Engineer: The target is a peptidase inhibitor of family I36 from Actinomycetes: MKYRMAAAMALAAGTVLAGIASGPASASTAEDNERCQDATYPSVAFSHKVCVTFRGSGGANDVIRMNVNSFGRTGIGHWELFGPHGTISNSLDGEWKDRRHDWAGYQDSSFGDLWCAVFWRDGGGGSGYYRATPPVCVKSYYP

The starting antibody Fv, numbered sequentially along each chain, is: VH: QITLKESGPTLVKPTQTLTLTCTVSGFSLTEYGVHWIRQPPGKALEWLGVIFSDDDKFYNAAFMSRLTITKDNSKNQVVLTMNNMDPVDTATYYCARVGEGSAALHYWGQGTLVTVSS VL: DIQMTQSPSSLSASVGDRVTITCKASQDIEKRLAWYQQKPGKAPKLLIYDASKRATGVPDRFSGSGYGTDFTFTISSLQPEDIATYFCQQYLQLPSTFGQGTKLEIK

This is the structural model for those sequences.
């Protein structure tokens, strides 16, 4: 449960997930477990799928990857990936249609934690963003 | 000067379709979206939906089955259409726009009262 | 949807009094909260946005505070022209939602 500091230091000197130390991140694949949550919305023609990859080695259920897929036109804006410790990743702003956003790294996880994606729809004219839909979340589990 | 003004019929019979036009001035519909809000007499404001500058729309699910918002950028007009009107739809209807650095509704039309009765 | 619960529903106060109105969101809305003044037969007028920022031309006696779910609107010294209904609005998540309103009267 203390991988954040190690991941941050590994990112500065190289990480197992980020591959900054030039090594491949292939060590994460044999023990990885991906879980996904779909969401559809009756008020709009788009849908989303959030997937979280957990590493169960060493008894910890850490999060090492997240992605969100947008199906159909979600709009102009960006995705935020977040968890119990706050924001993990923001995508670039742009048009979101049949497109995905990925993150790889380390996040400490406890049973029942929520790992979420939410789309921030550009309000126009520099006015900021709205959440177009509620966040879509995957819950942590014990392997 | 930024203005919005609602126009259309003030009396509608049950089951008829309401069409309201919001005419805007002082800004471009290619730059800002327009929100629609209504207020039944003596009651809270209800947000109906928005048409964004890129023509994307978001409707409140409570009204989605009967609500359409369209626009004509060259005419500076945004049009609200609501099918199958009922006496409970009697309200003042407003169009509004967000601020230049704020998603609060800084600019409102004067509103138009639409009465739905036999 | 995010529900906004406003209190009180009505209040009476004297000129010069400090008036406080509260608004509670059913979910965390950060600071994406506005306060509007509405006089009879008129459109709402924005007073406060982003929980605490005064809109252009709004007198200093109007202020707001809060973050997350609990928000407060204050008139530091009530004036006769402040007779109106006051509404809060969240604009973090669509659909945007409003409080039920507080009718303010002067004794």
């Amino acid at each position: 449960m203390k991988y954040r500091m190690a991941a941050a230091m590994a990112l500065a000197a190289g990480t197992v997930l980020a591959g900054i130390a030039s090594g491949p991140a292939s060590a994460s694949t044999a023990e990885d477990n991906e879980r996904c949550q779909d969401a559809t919305y009756p008020s709009v023609a788009f849908s989303h799928k959030v997937c979280v990859t957990f590493r169960g080695s060493g008894g910890a259920n850490d999060v090492i990857r997240m992605n969100v897929n947008s199906f159909g036109r979600t709009g102009i804006g960006h995705w935020e990936l977040f968890g119990p410790h706050g924001t993990i990743s923001n995508s670039l702003d742009g048009e979101w249609k049949d497109r995905r956003h990925d993150w790889a790294g380390y996040q400490d996880s406890s049973f029942g934690d929520l790992w979420c994606a939410v789309f921030w729809r550009d309000g126009g004219g520099g006015s900021g963003y709205y959440r177009a839909t509620p966040p879509v979340c995957v819950k942590s589990y014990y392997p | 000067q930024i203005t919005l003004k609602e126009s259309g019929p003030t009396l509608v019979k049950p089951t008829q379709t309401l069409t309201l036009t919001c005419t805007v001035s002082g800004f471009s519909l290619t730059e800002y979206g327009v929100h629609w809000i209504r207020q039944p007499p003596g009651k809270a404001l209800e947000w109906l939906g928005v048409i964004f500058s890129d023509d994307d729309k978001f409707y409140n699910a409570a009204f989605m089955s009967r609500l359409t918002i369209t626009k004509d950028n060259s005419k500076n007009q945004v049009v609200l259409t609501m099918n199958n009107m009922d006496p409970v739809d009697t309200a003042t209807y407003y169009c509004a726009r967000v601020g230049e650095g704020s998603a609060a509704l800084h600019y409102w039309g004067q509103g138009t009262l639409v009465t739905v009765s036999s | 949807d995010i529900q906004m619960t406003q209190s009180p529903s009505s209040l009476s106060a004297s000129v010069g009094d400090r008036v406080t109105i509260t608004c509670k969101a059913s979910q965390d809305i950060e600071k994406r909260l506005a306060w509007y003044q509405q006089k009879p037969g008129k459109a709402p007028k924005l007073l406060i946005y982003d929980a605490s920022k005064r809109a252009t031309g709004v007198p200093d006696r109007f202020s707001g505070s809060g973050y997350g779910t609990d928000f407060t609107f204050t008139i530091s010294s009530l004036q006769p022209e402040d007779i109106a209904t006051y509404f809060c609005q969240q604009y973090l998540q669509l659909p945007s939602t409003f409080g039920q309103g507080t009718k303010l009267e002067i004794k």

Analyst: Every structure and outcome here is predicted; none is measured.

Engineer: In the first trial, how do heavy glycine 101 to proline and light leucine 94 to valine affect binding?

Analyst: Predicted binding strength drops sharply. Light Leu94 rests against target Tyr130 and shares a backbone hydrogen bond with target Arg131, while heavy Gly101 grazes target Gly126 and Ser127. The variant cannot be placed reliably, and neither mutation can be blamed alone.

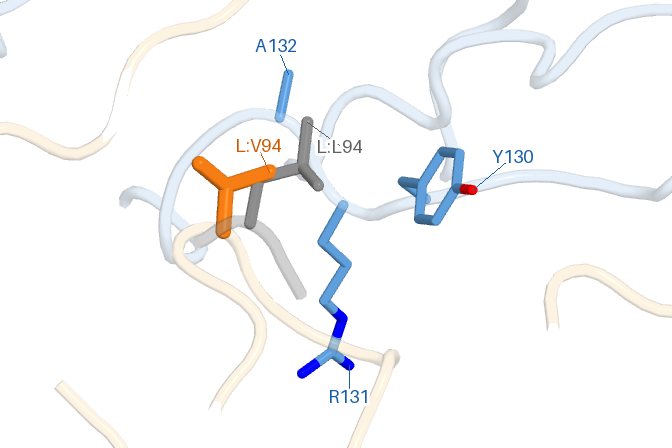
Light leucine 94 (gray) to valine (orange), overlaid on the earlier pose, with target Tyr130, Arg131 and Ala132 (blue). These views use one predicted model apiece and draw its polar contacts as dashes; the text counts only contacts that most of the models share.

Engineer: Should I prioritize heavy phenylalanine 52 to tryptophan with heavy valine 98 to glutamine?

Analyst: No, predicted binding falls far below the start. Heavy Phe52 lies against target Arg121 and Tyr130, and heavy Val98 against target Ser127. Larger replacements might crowd these spots, but there is no dependable pose to confirm that.

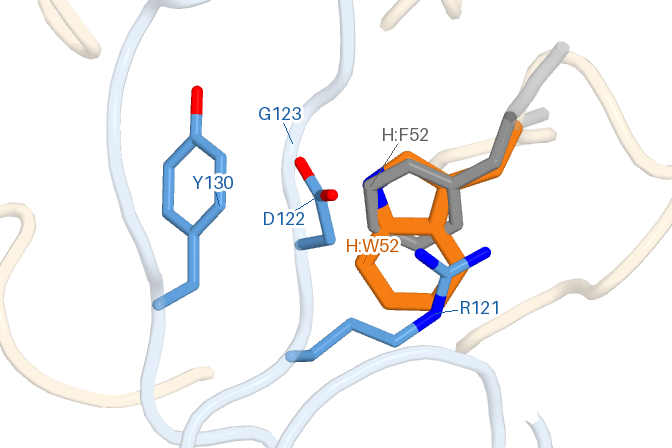
Heavy phenylalanine 52 to tryptophan, with target Arg121, Gly123 and Tyr130.

Engineer: Is heavy aspartate 56 to isoleucine with heavy glutamate 100 to arginine bad news?

Analyst: No, it's good news: predicted binding improves, and both carry forward. Heavy Ile56 gives up salt bridges to target Arg73 and Arg121, lying instead against Arg73 and Gly75. Nearby, heavy Asp54 trades its salt bridge with target Arg73 for hydrogen bonds to Arg73 and Ile76. Heavy Arg100 only brushes target Gly125, but its share of the gain is unknown.

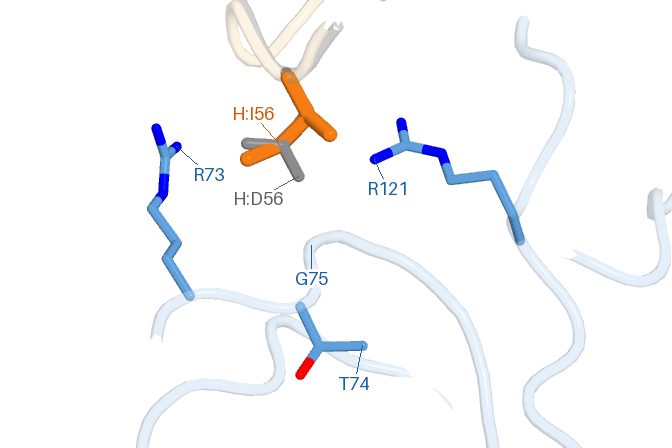
Heavy aspartate 56 to isoleucine, the old binder overlaid on the new pose, with target Arg73, Gly75 and Arg121.

Engineer: Is my colleague right that heavy valine 98 to arginine binds more poorly than the best design so far?

Analyst: Yes, it is predicted to bind far more poorly. The arginine hydrogen-bonds to the backbone of target Gly124, Ser127 and Gly128, but heavy Ala103 loses its backbone bond to target Ser127. A long side chain may disturb how this glycine-rich loop sits.

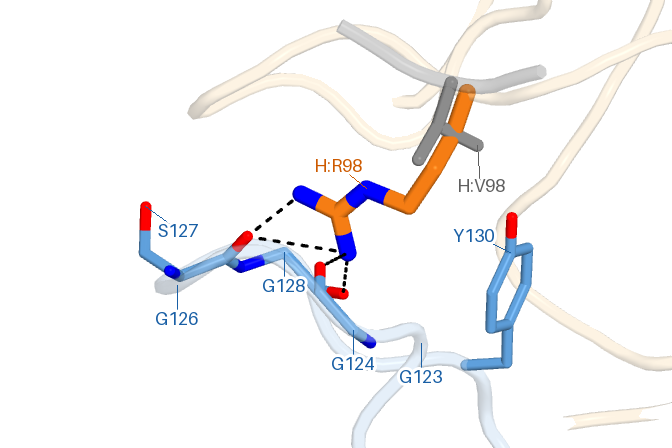
Heavy valine 98 to arginine, with target Gly124, Ser127 and Gly128.

Engineer: Which direction does affinity move with light leucine 92 to tyrosine?

Analyst: Upward in the prediction, so this mutation is kept. Like leucine, tyrosine touches target Trp120 and pairs backbones with target Arg131. It adds packing and another hydrogen bond with Arg131, plausibly because a flat ring with a polar tip suits arginine.

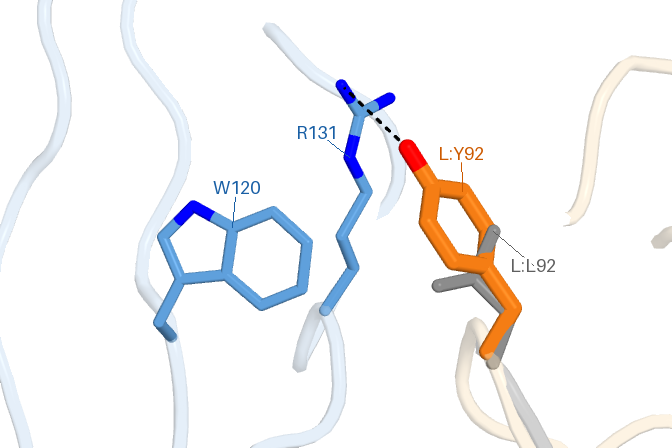
Light leucine 92 to tyrosine, with target Trp120 and Arg131.

Engineer: Does heavy serine 102 to glycine strengthen binding?

Analyst: No, modelled binding gets weaker. Serine hardly reaches the target, whereas glycine gains a backbone hydrogen bond with target Ser127, so the contacts don't explain the loss. Extra loop flexibility is one possible cost.

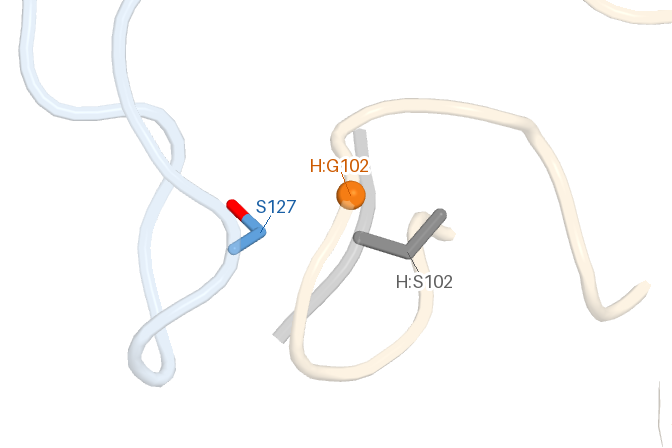
Heavy serine 102 to glycine, with target Ser127.

Engineer: What is the impact of heavy aspartate 54 to glycine?

Analyst: Predicted binding strength decreases greatly. Aspartate forms a salt bridge with target Arg121 and hydrogen bonds with target Arg73 and Ile76. The variant has no trustworthy pose, but losing the side chain probably removes a charged anchor.

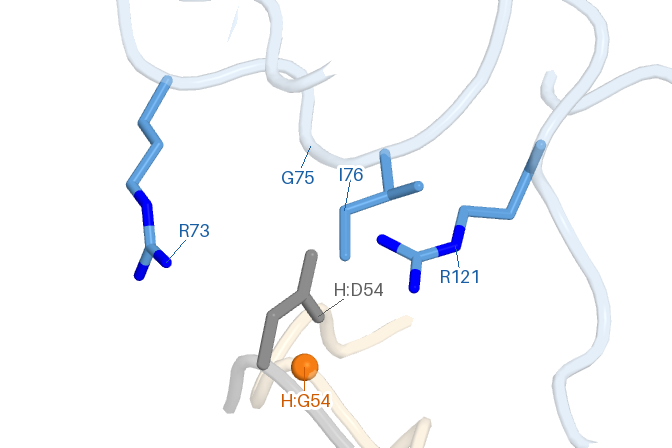
Heavy aspartate 54 to glycine, overlaid on the earlier pose, with target Arg73, Ile76 and Arg121.

Engineer: Should I prioritize light leucine 94 to phenylalanine?

Analyst: No, expected binding falls. The ring keeps leucine's contacts with target Tyr130, Arg131 and Ala132. However, heavy Phe52 loses target Tyr130, and heavy Glu31 loses its backbone bond to target Gly125, suggesting that added bulk shifts the fit elsewhere.

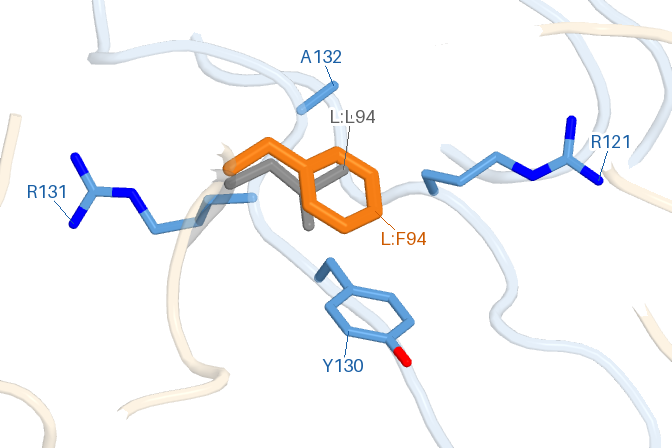
Light leucine 94 to phenylalanine, with target Tyr130, Arg131 and Ala132.

Engineer: Is heavy tyrosine 59 to aspartate bad news?

Analyst: Neither good nor bad: predicted binding is comparable, and the tyrosine stays. A glancing contact with target Ser43 becomes a backbone hydrogen bond, which may merely replace bonds to water.

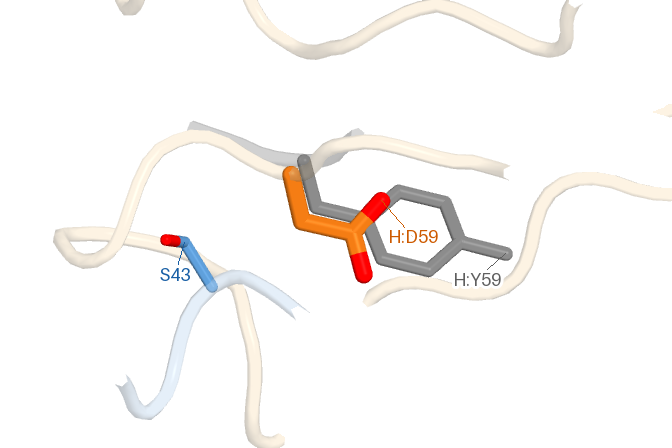
Heavy tyrosine 59 to aspartate, with target Ser43.

Engineer: My colleague expects poorer binding from heavy isoleucine 56 to aspartate with light tyrosine 92 to leucine. Is that so?

Analyst: Yes, computed binding is weaker. Heavy Asp56 regains both salt bridges, but heavy Asp54 loses its hydrogen bonds to target Arg73 and Ile76, and light Leu92 lacks tyrosine's extra hold on target Arg131. The restored charge pairs apparently don't compensate, though this trial cannot separate the two reversions.

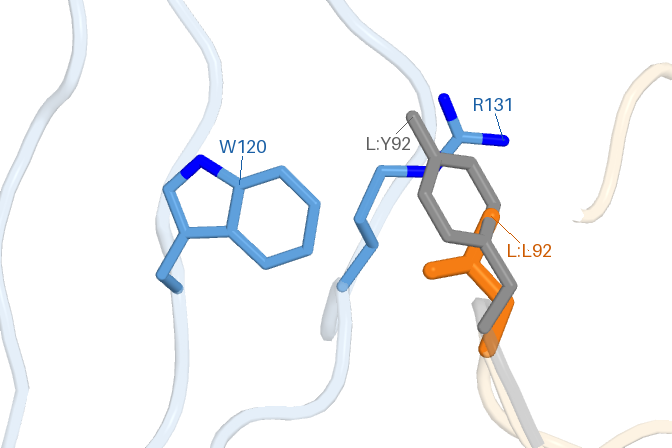
Light tyrosine 92 to leucine, with target Trp120 and Arg131.

Engineer: Which way does affinity move with heavy aspartate 54 to glutamine?

Analyst: Steeply downward in the prediction, with no reliable pose. Glutamine can hydrogen-bond, but it is longer and cannot form the salt bridge to target Arg121. Together with the glycine result, this suggests a need for a short, acidic side chain.

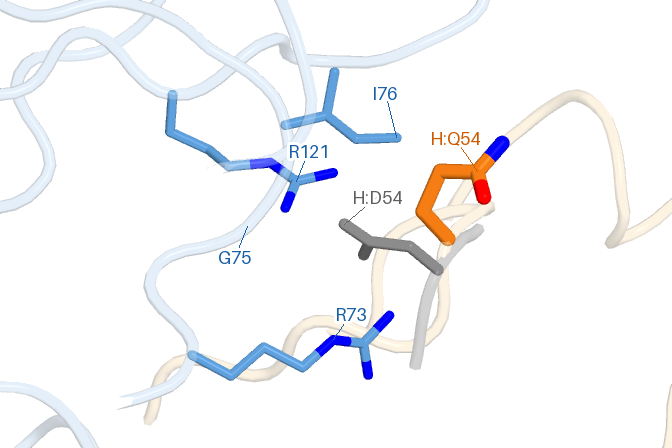
Heavy aspartate 54 to glutamine, overlaid on the earlier pose, with target Arg73, Ile76 and Arg121.

Engineer: Does heavy valine 98 to leucine with light tyrosine 92 to tryptophan strengthen binding?

Analyst: No, predicted binding gets much weaker. Light Trp92 keeps the packing and backbone pairing but drops the additional hydrogen bond to target Arg131. Heavy Leu98 touches target Tyr130 instead of Ser127, while heavy His35, Phe52 and Ala103 all lose Tyr130. Leucine may be displacing them, although either mutation could contribute.

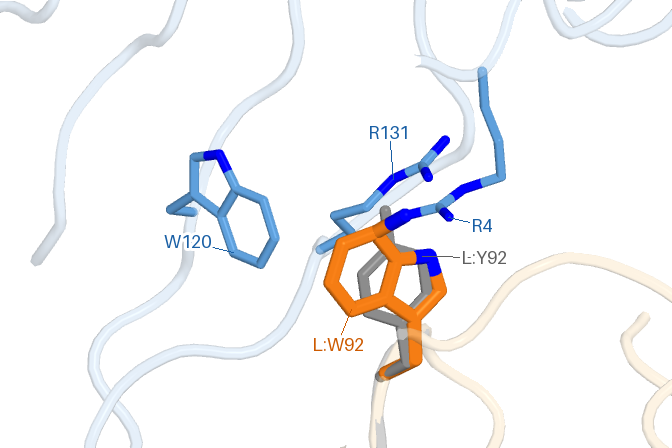
Light tyrosine 92 to tryptophan, the old binder overlaid on the new pose, with target Trp120 and Arg131.

Engineer: Identify the impact of heavy phenylalanine 52 to tyrosine.

Analyst: Modelled binding strength decreases sharply. The ring still meets target Arg121 and Gly123 but leaves Tyr130. Hydrogen bonds from heavy His35 to target Tyr130 and heavy Glu31 to target Gly125 also disappear. There seems to be little room for even a hydroxyl, consistent with the earlier trial containing tryptophan here.

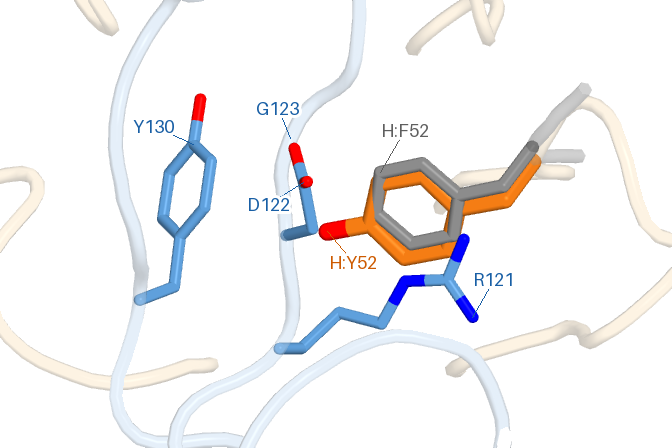
Heavy phenylalanine 52 to tyrosine, with target Arg121, Gly123 and Tyr130.

Engineer: Should I prioritize heavy isoleucine 56 to tyrosine?

Analyst: No, predicted binding falls. Tyrosine keeps isoleucine's contacts and adds hydrogen bonds to the backbone of target Ala45 and Arg73. Yet heavy Asp54 loses its bond to target Ile76, and heavy Tyr32 loses target Gly124. Both losses also accompany heavy Asp56, so isoleucine may let the surrounding interface settle better.

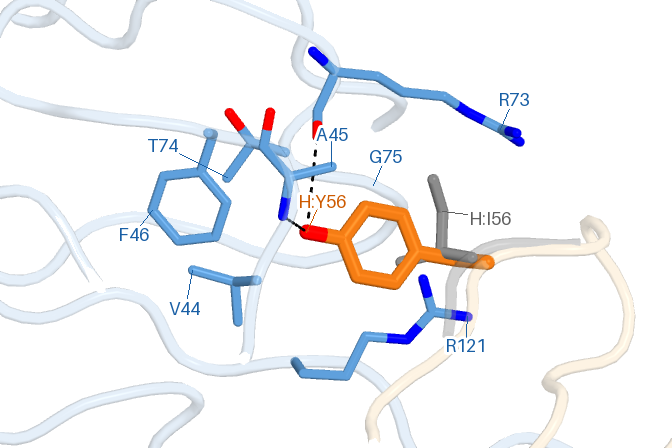
Heavy isoleucine 56 to tyrosine, with target Ala45, Arg73, Thr74 and Gly75.

Engineer: Is heavy valine 98 to asparagine with light tyrosine 92 to leucine bad news?

Analyst: Yes, computed binding weakens. Heavy Asn98 trades valine's contact with target Ser127 for a hydrogen bond to the Gly124 backbone. Heavy Gly101 switches its backbone bond from target Gly126 to Gly125, which heavy Glu31 releases. Light Leu92 again makes less contact with target Arg131, so the cause could lie in either chain.

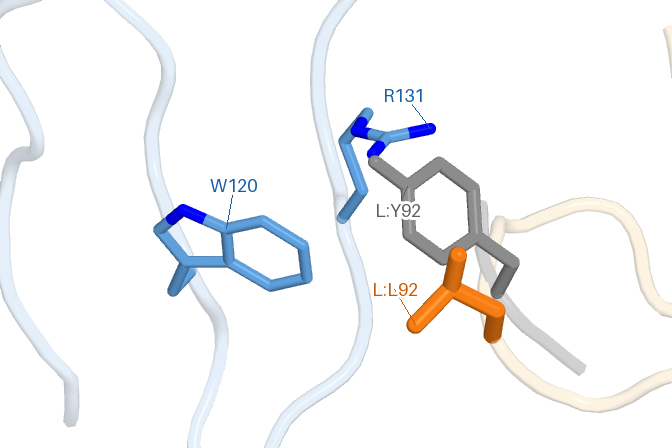
Light tyrosine 92 to leucine, beside target Trp120 and Arg131.

Engineer: Which design is best overall?

Analyst: The one combining heavy aspartate 56 to isoleucine, heavy glutamate 100 to arginine and light leucine 92 to tyrosine. It has a confidently modelled interface and is predicted to bind far better than the start: VH: QITLKESGPTLVKPTQTLTLTCTVSGFSLTEYGVHWIRQPPGKALEWLGVIFSDDIKFYNAAFMSRLTITKDNSKNQVVLTMNNMDPVDTATYYCARVGRGSAALHYWGQGTLVTVSS VL: DIQMTQSPSSLSASVGDRVTITCKASQDIEKRLAWYQQKPGKAPKLLIYDASKRATGVPDRFSGSGYGTDFTFTISSLQPEDIATYFCQQYYQLPSTFGQGTKLEIK

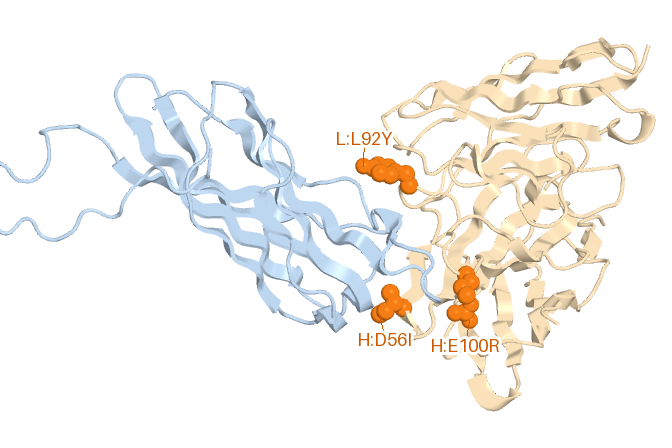
The final complex, with the target pale blue, the binder pale orange and the mutated side chains as orange spheres.

Engineer: What does this target want from a binder?

Analyst: The predictions favor a short acid at heavy 54 facing target Arg121, and tyrosine at light 92 against target Trp120 and Arg131. At heavy 56 they favor nonpolar isoleucine over tyrosine, and probably over aspartate. Around target Tyr130 and the glycine-rich loop before it, they favor snug, nonpolar side chains: heavy Phe52, heavy Val98 and light Leu94. Heavy His35 and backbone bonds to target Gly125, Gly126, Ser127 and Arg131 complete that fit.

They argue against extra bulk at heavy 52, heavy 98 or light 94, removing the acid at heavy 54, and glycine at heavy 102. A new hydrogen bond is a poor guide to predicted affinity when existing contacts are lost to make it.